# Mutating a minibinder against cytidine deaminase

Target, a carnivoran cytidine deaminase: GRDMAHERPAAALEPELVQRLLLSCREAKKSAYCPYSHFPVGAAILTRDGRIFSGCNIENVCYPLGVCAERTAIQKAISEGHREFRAIAISSDLQDDFISPCGACRQVMREFGTNWAVYMTKPDGTYVVRTVQELLPAPFGSIGWQKV

Starting binder, 68 residues: GNYRRYQIYQMFKEFLLLMEAAGEIDISEEQMRRYIDSQGLSESFRRDAEEIMRERLPVYQEWRRRNQ

Folding the sequences together gives this model.
Amino acid sequence: GRDMAHERPAAALEPELVQRLLLSCREAKKSAYCPYSHFPVGAAILTRDGRIFSGCNIENVCYPLGVCAERTAIQKAISEGHREFRAIAISSDLQDDFISPCGACRQVMREFGTNWAVYMTKPDGTYVVRTVQELLPAPFGSIGWQKV
Amino acid sequence: GNYRRYQIYQMFKEFLLLMEAAGEIDISEEQMRRYIDSQGLSESFRRDAEEIMRERLPVYQEWRRRNQ
């Protein structure tokens, strides 16, 4: 069931909020602009006061100018005056592992606190949760996708 | 697959950020190869990364020349 693969940070979200967040990031993925990677990613961020902002990856021919889904969602929330976050969820089409944020996105997340939750999901609806602090010391690709 | 391509896309972004943070003005293929070698990739992944990143490095170098 929904709890089989899940780890929880210090503060757990209400189950219905988790489901709304998971749905929102999955929906955002549909808008992805990813002609270079062909890998659509969606993200949804939950603010302290309960708002959800979503975003997708927006790639660029000059790769450093591209914006990841997580950063798109964060930028929208910040632009609306929200700087305190409870969680972010990330969705992709990766079937066999939990999608993990890249190093640049981890750095952007840390700017806004270290003890909030990152929900790394699979298309089947399962997920693992880490705090921003737990992800930041890890090198890019440290959570299970850096093999073969 | 698309996931490997995505991983390489992210690696190239990270490589360029590291070079810029280090103050490197003239980012070279040798620096790129050293970065790729440091990632501990499988042989097939390493070849894919070299192919894609070598193709994209001149695009970034040209952009940088125009915007300095």
């Amino acid at each position: 069931g929904r709890d089989m693969a899940h780890e929880r940070p210090a503060a757990a979200l209400e189950p219905e909020l988790v489901q709304r967040l998971l749905l929102s990031c999955r929906e955002a993925k549909k808008s992805a602009y990813c002609p270079y990677s062909h890998f659509p990613v969606g993200a949804a961020i939950l603010t302290r006061d309960g708002r959800i902002f979503s975003g997708c990856n927006i790639e660029n021919v000059c790769y450093p100018l591209g914006v990841c889904a997580e950063r798109t969602a964060i930028q929208k929330a910040i632009s609306e005056g929200h700087r305190e976050f409870r969680a972010i969820a990330i969705s992709s089409d990766l079937q066999d592992d939990f999608i993990s944020p890249c190093g640049a996105c981890r750095q952007v997340m840390r700017e806004f606190g270290t003890n909030w939750a990152v929900y790394m999901t699979k298309p089947d609806g399962t997920y693992v949760v880490r705090t921003v602090q737990e992800l930041l010391p890890a090198p890019f690709g440290s959570i299970g996708w850096q093999k073969v | 697959g698309n996931y490997r391509r995505y991983q390489i896309y992210q690696m190239f972004k990270e490589f360029l950020l590291l070079m810029e943070a280090a103050g490197e003005i003239d980012i070279s293929e040798e620096q790129m190869r050293r970065y790729i070698d440091s990632q501990g990739l499988s042989e097939s992944f390493r070849r894919d990364a070299e192919e894609i990143m070598r193709e994209r490095l001149p695009v970034y170098q040209e952009w940088r020349r125009r915007n300095q």

The target site is mostly loops, including Tyr36 to Phe39 and the stretch around Val61 and Cys62, with Tyr63 and Pro64 in a helix. The binder meets it chiefly through helices 1 and 3. All structures and outcomes here are computed, and none comes from an assay.

Each mutant is built on and compared with the template, the best design so far. Residues belong to the binder unless marked as the target's.

## 1. R4K/E14K

Q: Arg4 and Glu14, in helix 1, make no steady target contact. What happens when both become lysine?

A: Predicted affinity is about the same, and the template stays. Neither lysine engages the target, which may explain why even a charge reversal is tolerated.

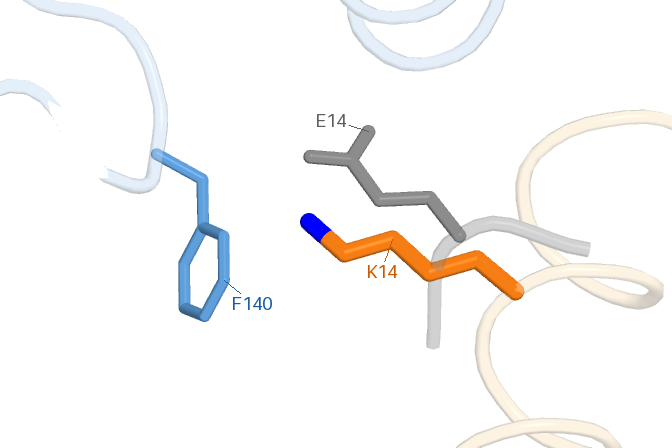
E14K near target Phe140, with the old side chain gray, the new one orange and the target blue. Dashes in these pictures mark polar contacts in a single prediction; the text counts only contacts that most of the models share.

## 2. Q7Y/M11Y

Q: In helix 1, Gln7 grazes target Gln146, while Met11 has no steady partner. How do tyrosines fare here?

A: They are predicted to weaken binding. The mutant cannot be placed reliably on the target, perhaps because the two rings need more room than is available.

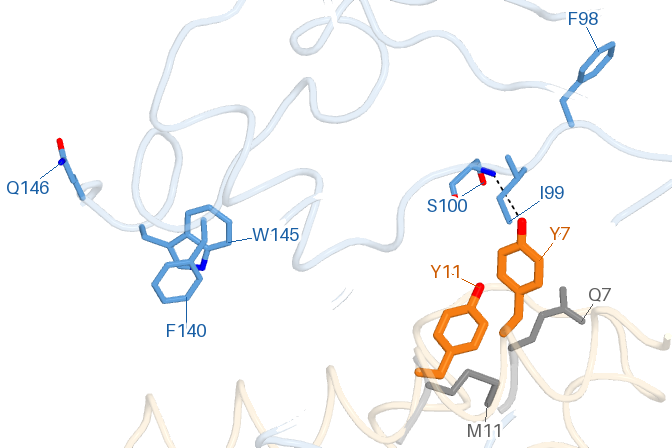
Q7Y/M11Y with target Ile99, Phe140, Trp145 and Gln146.

## 3. Y3K/Y6Q

Q: Tyr3 rests against target Phe39 and Leu94, and Tyr6 against target Ser37, Phe39 and Val41. What if these helix 1 residues become lysine and glutamine?

A: The mutant is less likely to bind, by the model, and its position is uncertain. Flexible polar side chains probably cover this largely hydrophobic patch less well than rings.

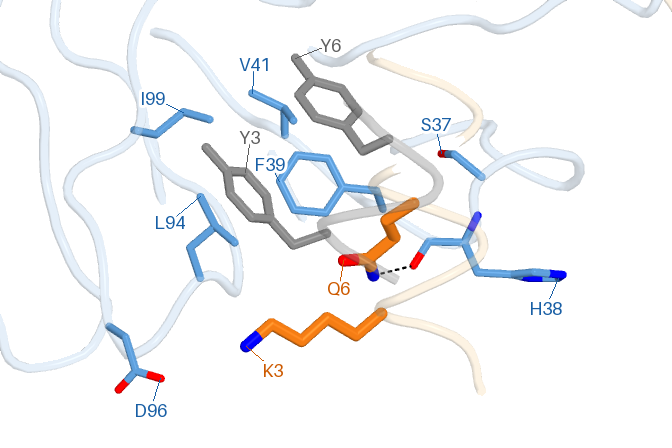
Y3K/Y6Q with target Ser37, Phe39, Val41 and Leu94.

## 4. L18Q/R56F

Q: Leu18 in helix 1 has no steady contact, and Arg56 in helix 3 lies against target Tyr63. What do glutamine and phenylalanine do?

A: Predicted affinity is higher, and this mutant becomes the template. Phe56 keeps the contact with target Tyr63, while Gln18 makes none. Arg5 gains a hydrogen bond to the backbone of target Tyr36, and Val59 reaches target Val61. Ring-against-ring packing is a plausible reason, though neither mutation is tested alone.

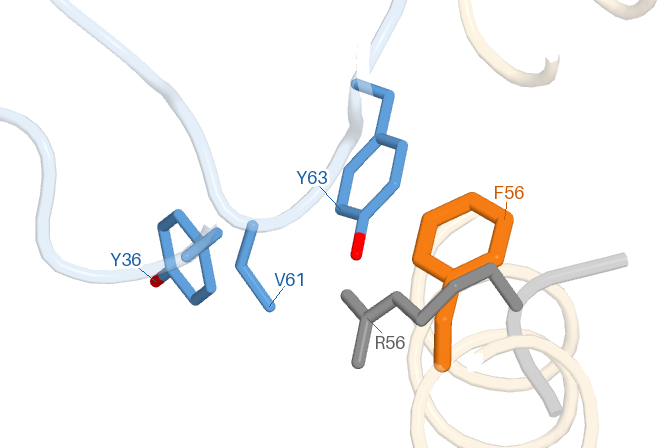
R56F with target Tyr36, Val61 and Tyr63.

## 5. Y6F/L16Y

Q: Tyr6 covers target Ser37, Phe39 and Val41, and Leu16, further along helix 1, meets target Pro64. What follows from phenylalanine at 6 and tyrosine at 16?

A: The pair is predicted to weaken binding, and no dependable binding mode emerges. The missing hydroxyl at 6 could matter, as could crowding of target Pro64 by the new ring.

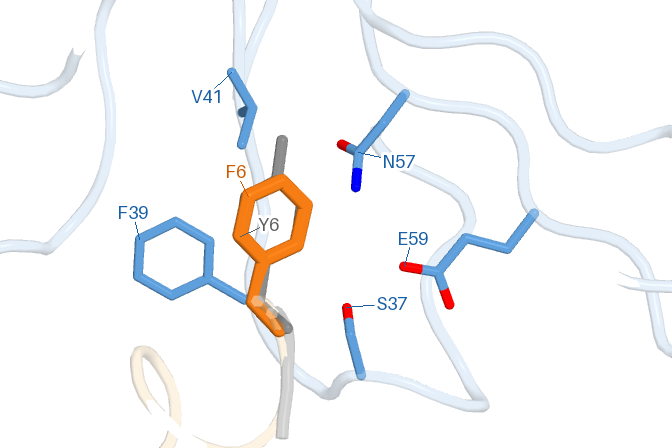
Y6F with target Ser37, Phe39, Val41, Asn57 and Glu59.

## 6. N2M/R5W

Q: Asn2, in the opening loop, and Arg5, in helix 1, hydrogen-bond to the backbone of target His38 and Tyr36, respectively. What about methionine and tryptophan instead?

A: Predicted affinity is lower, with no reliable placement. These more hydrophobic side chains probably cannot reproduce the polar contacts with the target loop.

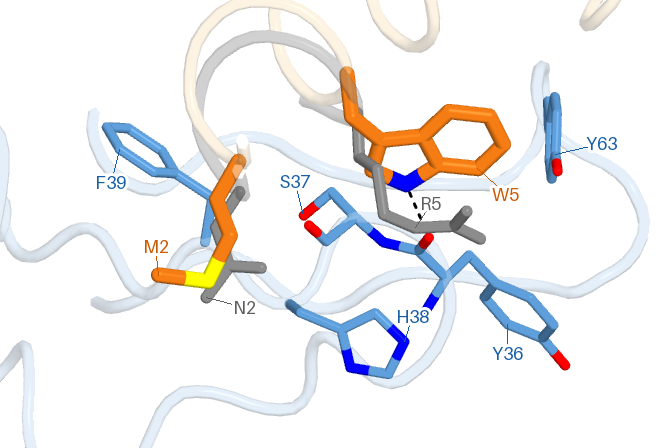
N2M/R5W with target Tyr36, Ser37, His38 and Phe39.

## 7. E20M/F56K

Q: Glu20 in helix 1 brushes target Pro64, and Phe56 sits against target Tyr63. What is the effect of methionine and lysine?

A: By the model, this mutant is less likely to bind, and its docking is unresolved. Losing the ring beside target Tyr63 is a reasonable suspect, but Met20 may contribute.

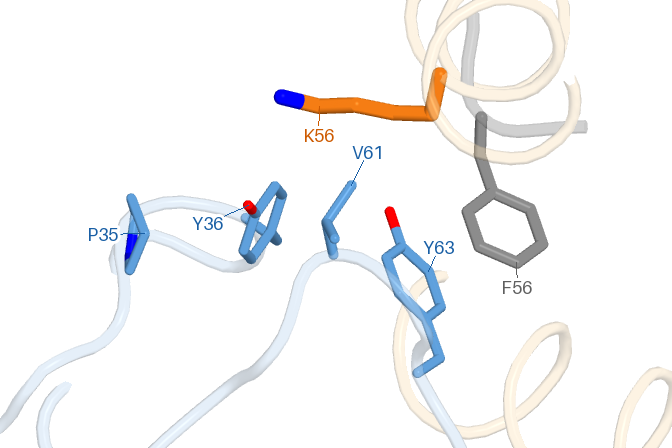
F56K with target Pro35, Tyr36, Val61 and Tyr63.

## 8. G1N/L16V

Q: Gly1 has no steady contact, and Leu16 touches target Pro64. What comes of asparagine and valine?

A: They are predicted to strengthen binding greatly, and both enter the template. Asn1 stays free, while Val16 still meets target Pro64. The binder shifts, bringing Asn2 to target Phe39, Phe56 to target Tyr36 and Trp63 to target Val61. Val59 leaves target Val61, and Trp63 leaves target Leu65. The shorter valine may let helix 1 settle better, although Asn1 could share the credit.

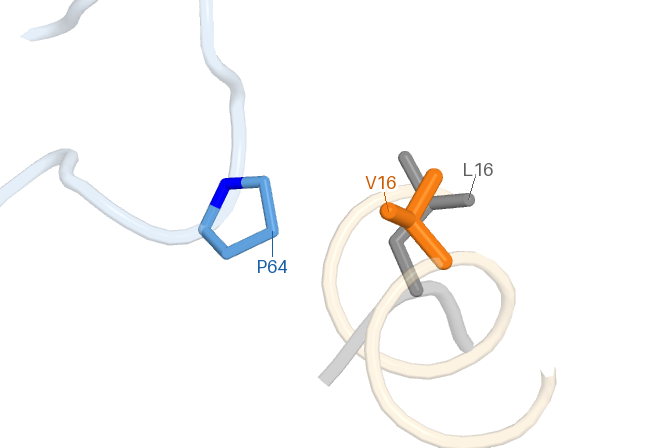
L16V beside target Pro64.

## 9. K13Q/I25L

Q: Lys13 in helix 1 lies along target Tyr63 and hydrogen-bonds to the backbone of target Gly66. Loop residue Ile25 has no steady contact. How do glutamine and leucine compare?

A: Predicted affinity is much lower. Gln13 keeps those contacts and adds a hydrogen bond to the backbone of target Tyr63, while Leu25 stays free. Contacts rearrange elsewhere, with Phe56 losing target Tyr36 and Trp63 losing target Val61. Those losses may matter, since the contacts at 13 do not explain the drop.

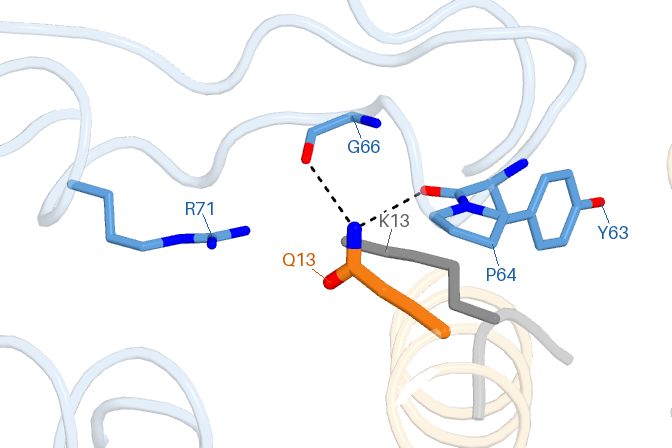
K13Q with target Tyr63, Pro64, Gly66 and Arg71.

## 10. E20M/D26E

Q: Glu20 only skims target Pro64, and loop residue Asp26 has no steady partner. What if they become methionine and glutamate?

A: The mutant is far less likely to bind, by the model. Met20 and Lys13 now press against target Pro64 and Glu26 stays free, but Phe56 loses target Tyr36. Extra packing around the proline may come at the expense of helix 3.

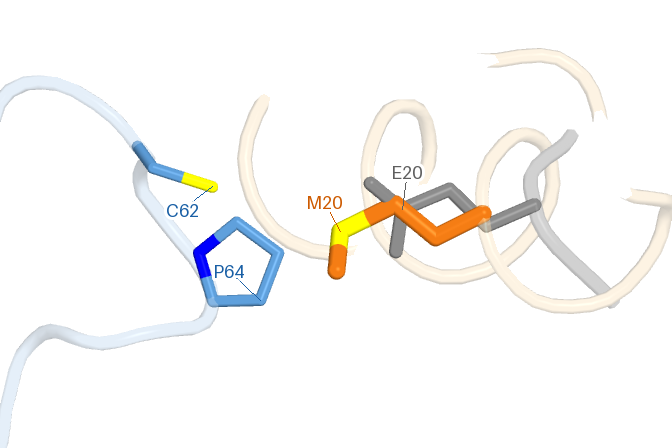
E20M with target Cys62 and Pro64.

## 11. R5Y/Q10A

Q: Arg5 hydrogen-bonds to the backbone of target Tyr36 and touches target Ser37 and His38. Gln10, also in helix 1, meets target Phe140. What do tyrosine and alanine change?

A: The mutations are predicted to weaken binding sharply. Tyr5 retains only target Ser37, Ala10 has no steady contact, and the binder shifts. Tyr9 and Glu14 form new hydrogen bonds to the target backbone, but these apparently cannot make up for the lost contacts.

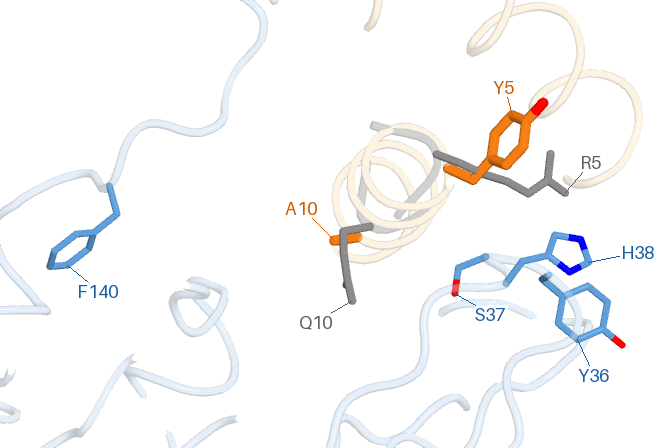
R5Y/Q10A with target Tyr36, Ser37, His38 and Phe140.

## 12. K13P/L41A

Q: Lys13 contacts target Tyr63 and Gly66, while loop residue Leu41 grazes target Val148. How do proline and alanine fare?

A: Predicted affinity is far lower. Pro13 touches target Tyr63 and Pro64 but loses the hydrogen bond to target Gly66, and Ala41 makes no steady contact. Proline cannot donate a hydrogen bond and tends to distort helices, so it is the likelier cause.

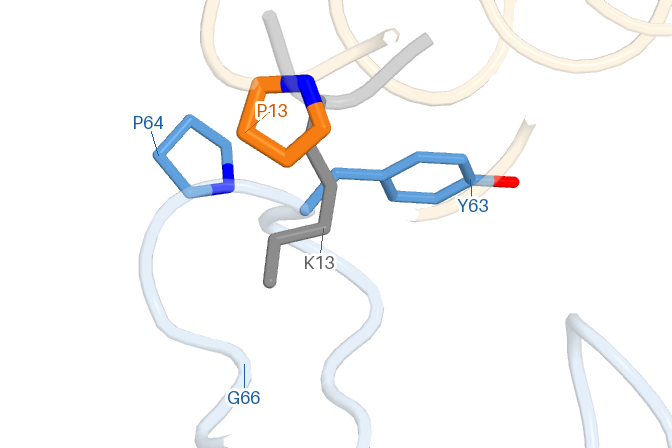
K13P with target Tyr63, Pro64 and Gly66.

## 13. Y9F/V16Y

Q: Tyr9 in helix 1 sits among target Tyr36, Ser37, Glu59 and Tyr63, and Val16 meets target Pro64. What happens with phenylalanine and tyrosine?

A: By the model, the mutant is much less likely to bind. Phe9 loses target Glu59, Tyr16 spreads over target Tyr63 and Pro64, and the binder shifts, taking Leu17 off that proline. Bulk at 16 may be to blame, as in mutant 5, though both mutants also remove a hydroxyl.

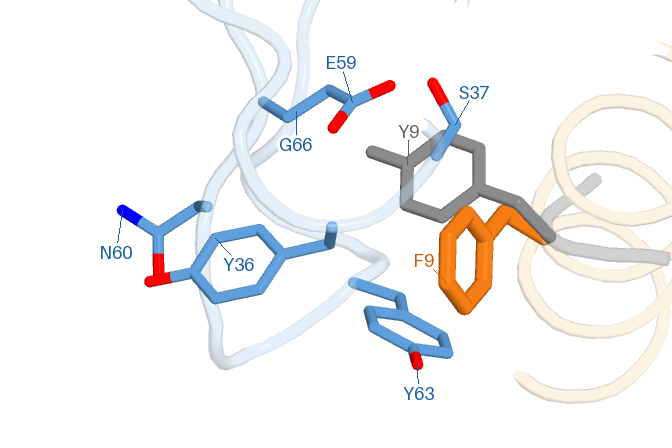
Y9F with target Tyr36, Ser37, Glu59 and Tyr63.

## 14. Y3H/L41F

Q: Tyr3 now covers target Phe39, Leu94 and Ile99, and Leu41 brushes target Val148. What results from histidine and phenylalanine?

A: Predicted affinity is considerably lower. His3 no longer reaches target Ile99, and Phe41 finds no steady partner. The binder shifts, and Phe56 again loses target Tyr36. A smaller, more polar ring probably suits the hydrophobic patch less well.

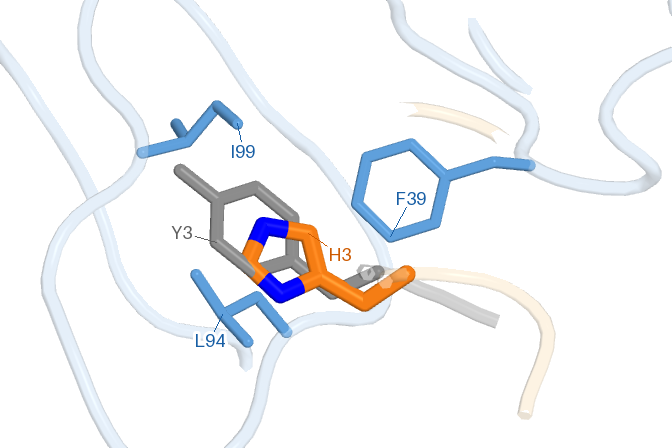
Y3H with target Phe39, Leu94 and Ile99.

## 15. Q7W/E20M

Q: Gln7 now lies against target Trp145, and Glu20 skims target Pro64. What about tryptophan and methionine?

A: This combination is predicted to weaken binding greatly, and it yields no trustworthy complex. A large ring at 7 may crowd the target, as suspected in mutant 2, but every mutant carrying Met20 has also lost ground.

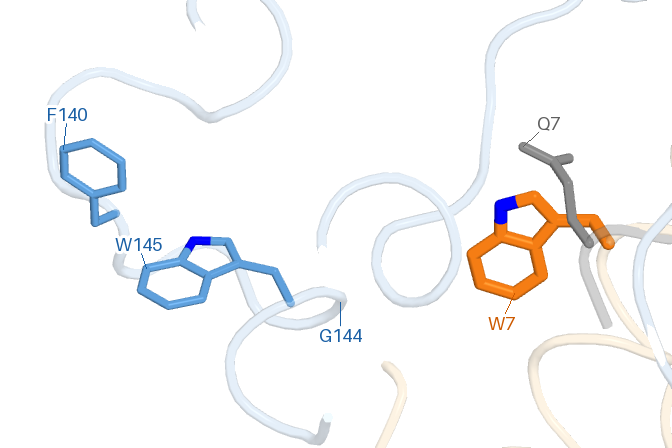
Q7W with target Phe140, Gly144 and Trp145.

## 16. F45M/F56K

Q: In helix 3, Phe45 touches target Trp145, and Phe56 touches target Tyr36 and Tyr63. What if they become methionine and lysine?

A: The mutant is less likely to bind, by the model. Met45 has no steady contact, Lys56 keeps only target Tyr63, and the binder shifts. The target's aromatic side chains seem to prefer aromatic partners, though the two effects cannot be separated.

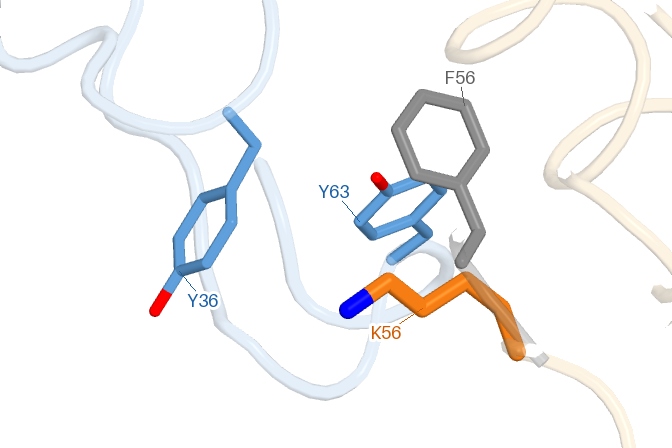
F56K with target Tyr36 and Tyr63.

## 17. M11I/L41I

Q: Met11 has no steady contact, and Leu41 grazes target Val148. What does isoleucine do at both positions?

A: Predicted affinity is essentially unchanged, so the template stays. Neither isoleucine holds the target, and similarly sized hydrophobic residues appear to be tolerated at these edges.

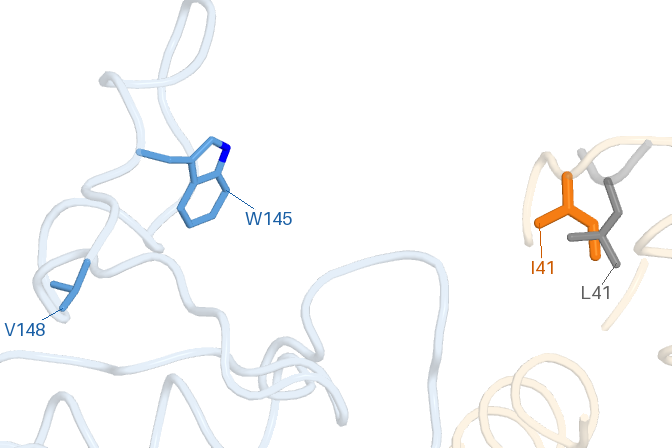
L41I with target Trp145 and Val148.

## 18. Y3R/R5K/V16F/V59L

Q: Tyr3 covers the patch around target Phe39, Arg5 holds the loop at target Tyr36, and Val16 meets target Pro64. Val59 in helix 3 brushes target Tyr36, Val61 and Tyr63. How do arginine, lysine, phenylalanine and leucine fare, in that order?

A: Predicted affinity is much lower, and the placement is unreliable. No single mutation can be blamed, but a charge at 3, loss of arginine at 5 and a ring at 16 all echo earlier setbacks.

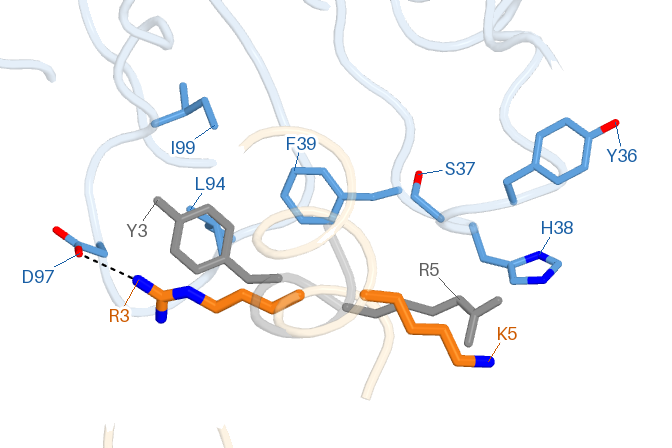
Y3R/R5K with target Tyr36, His38, Phe39, Leu94 and Ile99.

## 19. K13Q/I25L/E50F/E51R

Q: Lys13 contacts target Tyr63 and Gly66, while Ile25 and the helix 3 residues Glu50 and Glu51 have no steady partners. What if mutant 9's mutations are joined by phenylalanine at 50 and arginine at 51?

A: The set is predicted to strengthen binding and becomes the template. Gln13 lies along target Tyr63 and hydrogen-bonds to the backbone of both that residue and target Gly66. This time, Phe56 keeps target Tyr36 and Trp63 keeps target Val61. E50F/E51R is the only difference from mutant 9, yet neither residue steadily touches the target. An indirect effect on helix 3 is possible, but the contacts do not explain the reversal.

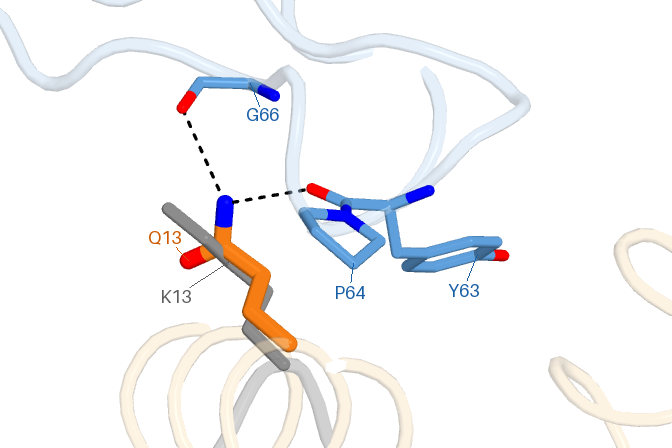
K13Q with target Tyr63, Pro64 and Gly66.

## The best design and what the target wants

Mutant 19 is the best overall, with a confidently modelled interface and far higher predicted affinity than the starting binder. It carries G1N/K13Q/L16V/L18Q/I25L/E50F/E51R/R56F.

Final binder: NNYRRYQIYQMFQEFVLQMEAAGELDISEEQMRRYIDSQGLSESFRRDAFRIMREFLPVYQEWRRRNQ

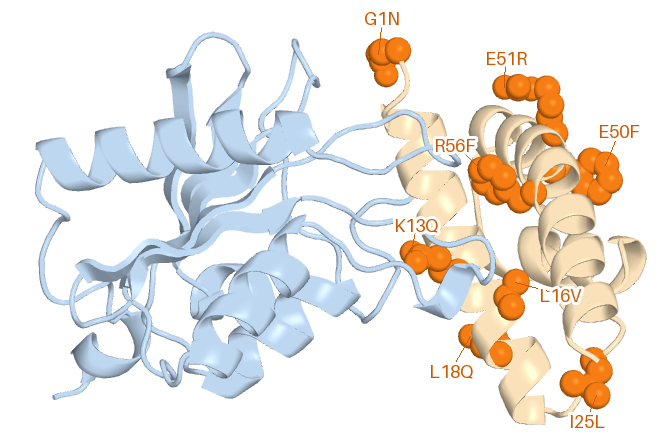
The final complex, with the target pale blue, the binder pale orange and the mutated side chains as orange spheres.

Because mutations always come in groups, preferences at single positions are inferences. The predictions favor tyrosines at 3 and 6 over the hydrophobic surface around target Phe39, and Tyr9 between target Tyr36, Glu59 and Tyr63. They also favor Asn2 and Arg5, which hydrogen-bond to the neighboring target backbone.

Position 13 appears to need a hydrogen-bond donor for target Gly66, with glutamine favored over lysine only alongside E50F/E51R. A compact valine suits position 16 beside target Pro64. In helix 3, the predictions favor aromatic residues: Phe45 at target Trp145, and Phe56 against target Tyr36 and Tyr63, supported by the unmutated Tyr60 and Trp63 around target Cys62.

The predictions argue against large rings at 5, 7 or 16, positive charge at 3, lysine at 56, proline at 13 and methionine at 20. Added contacts alone are a poor guide, and the better models keep helices 1 and 3 seated together around target Tyr36 and Tyr63.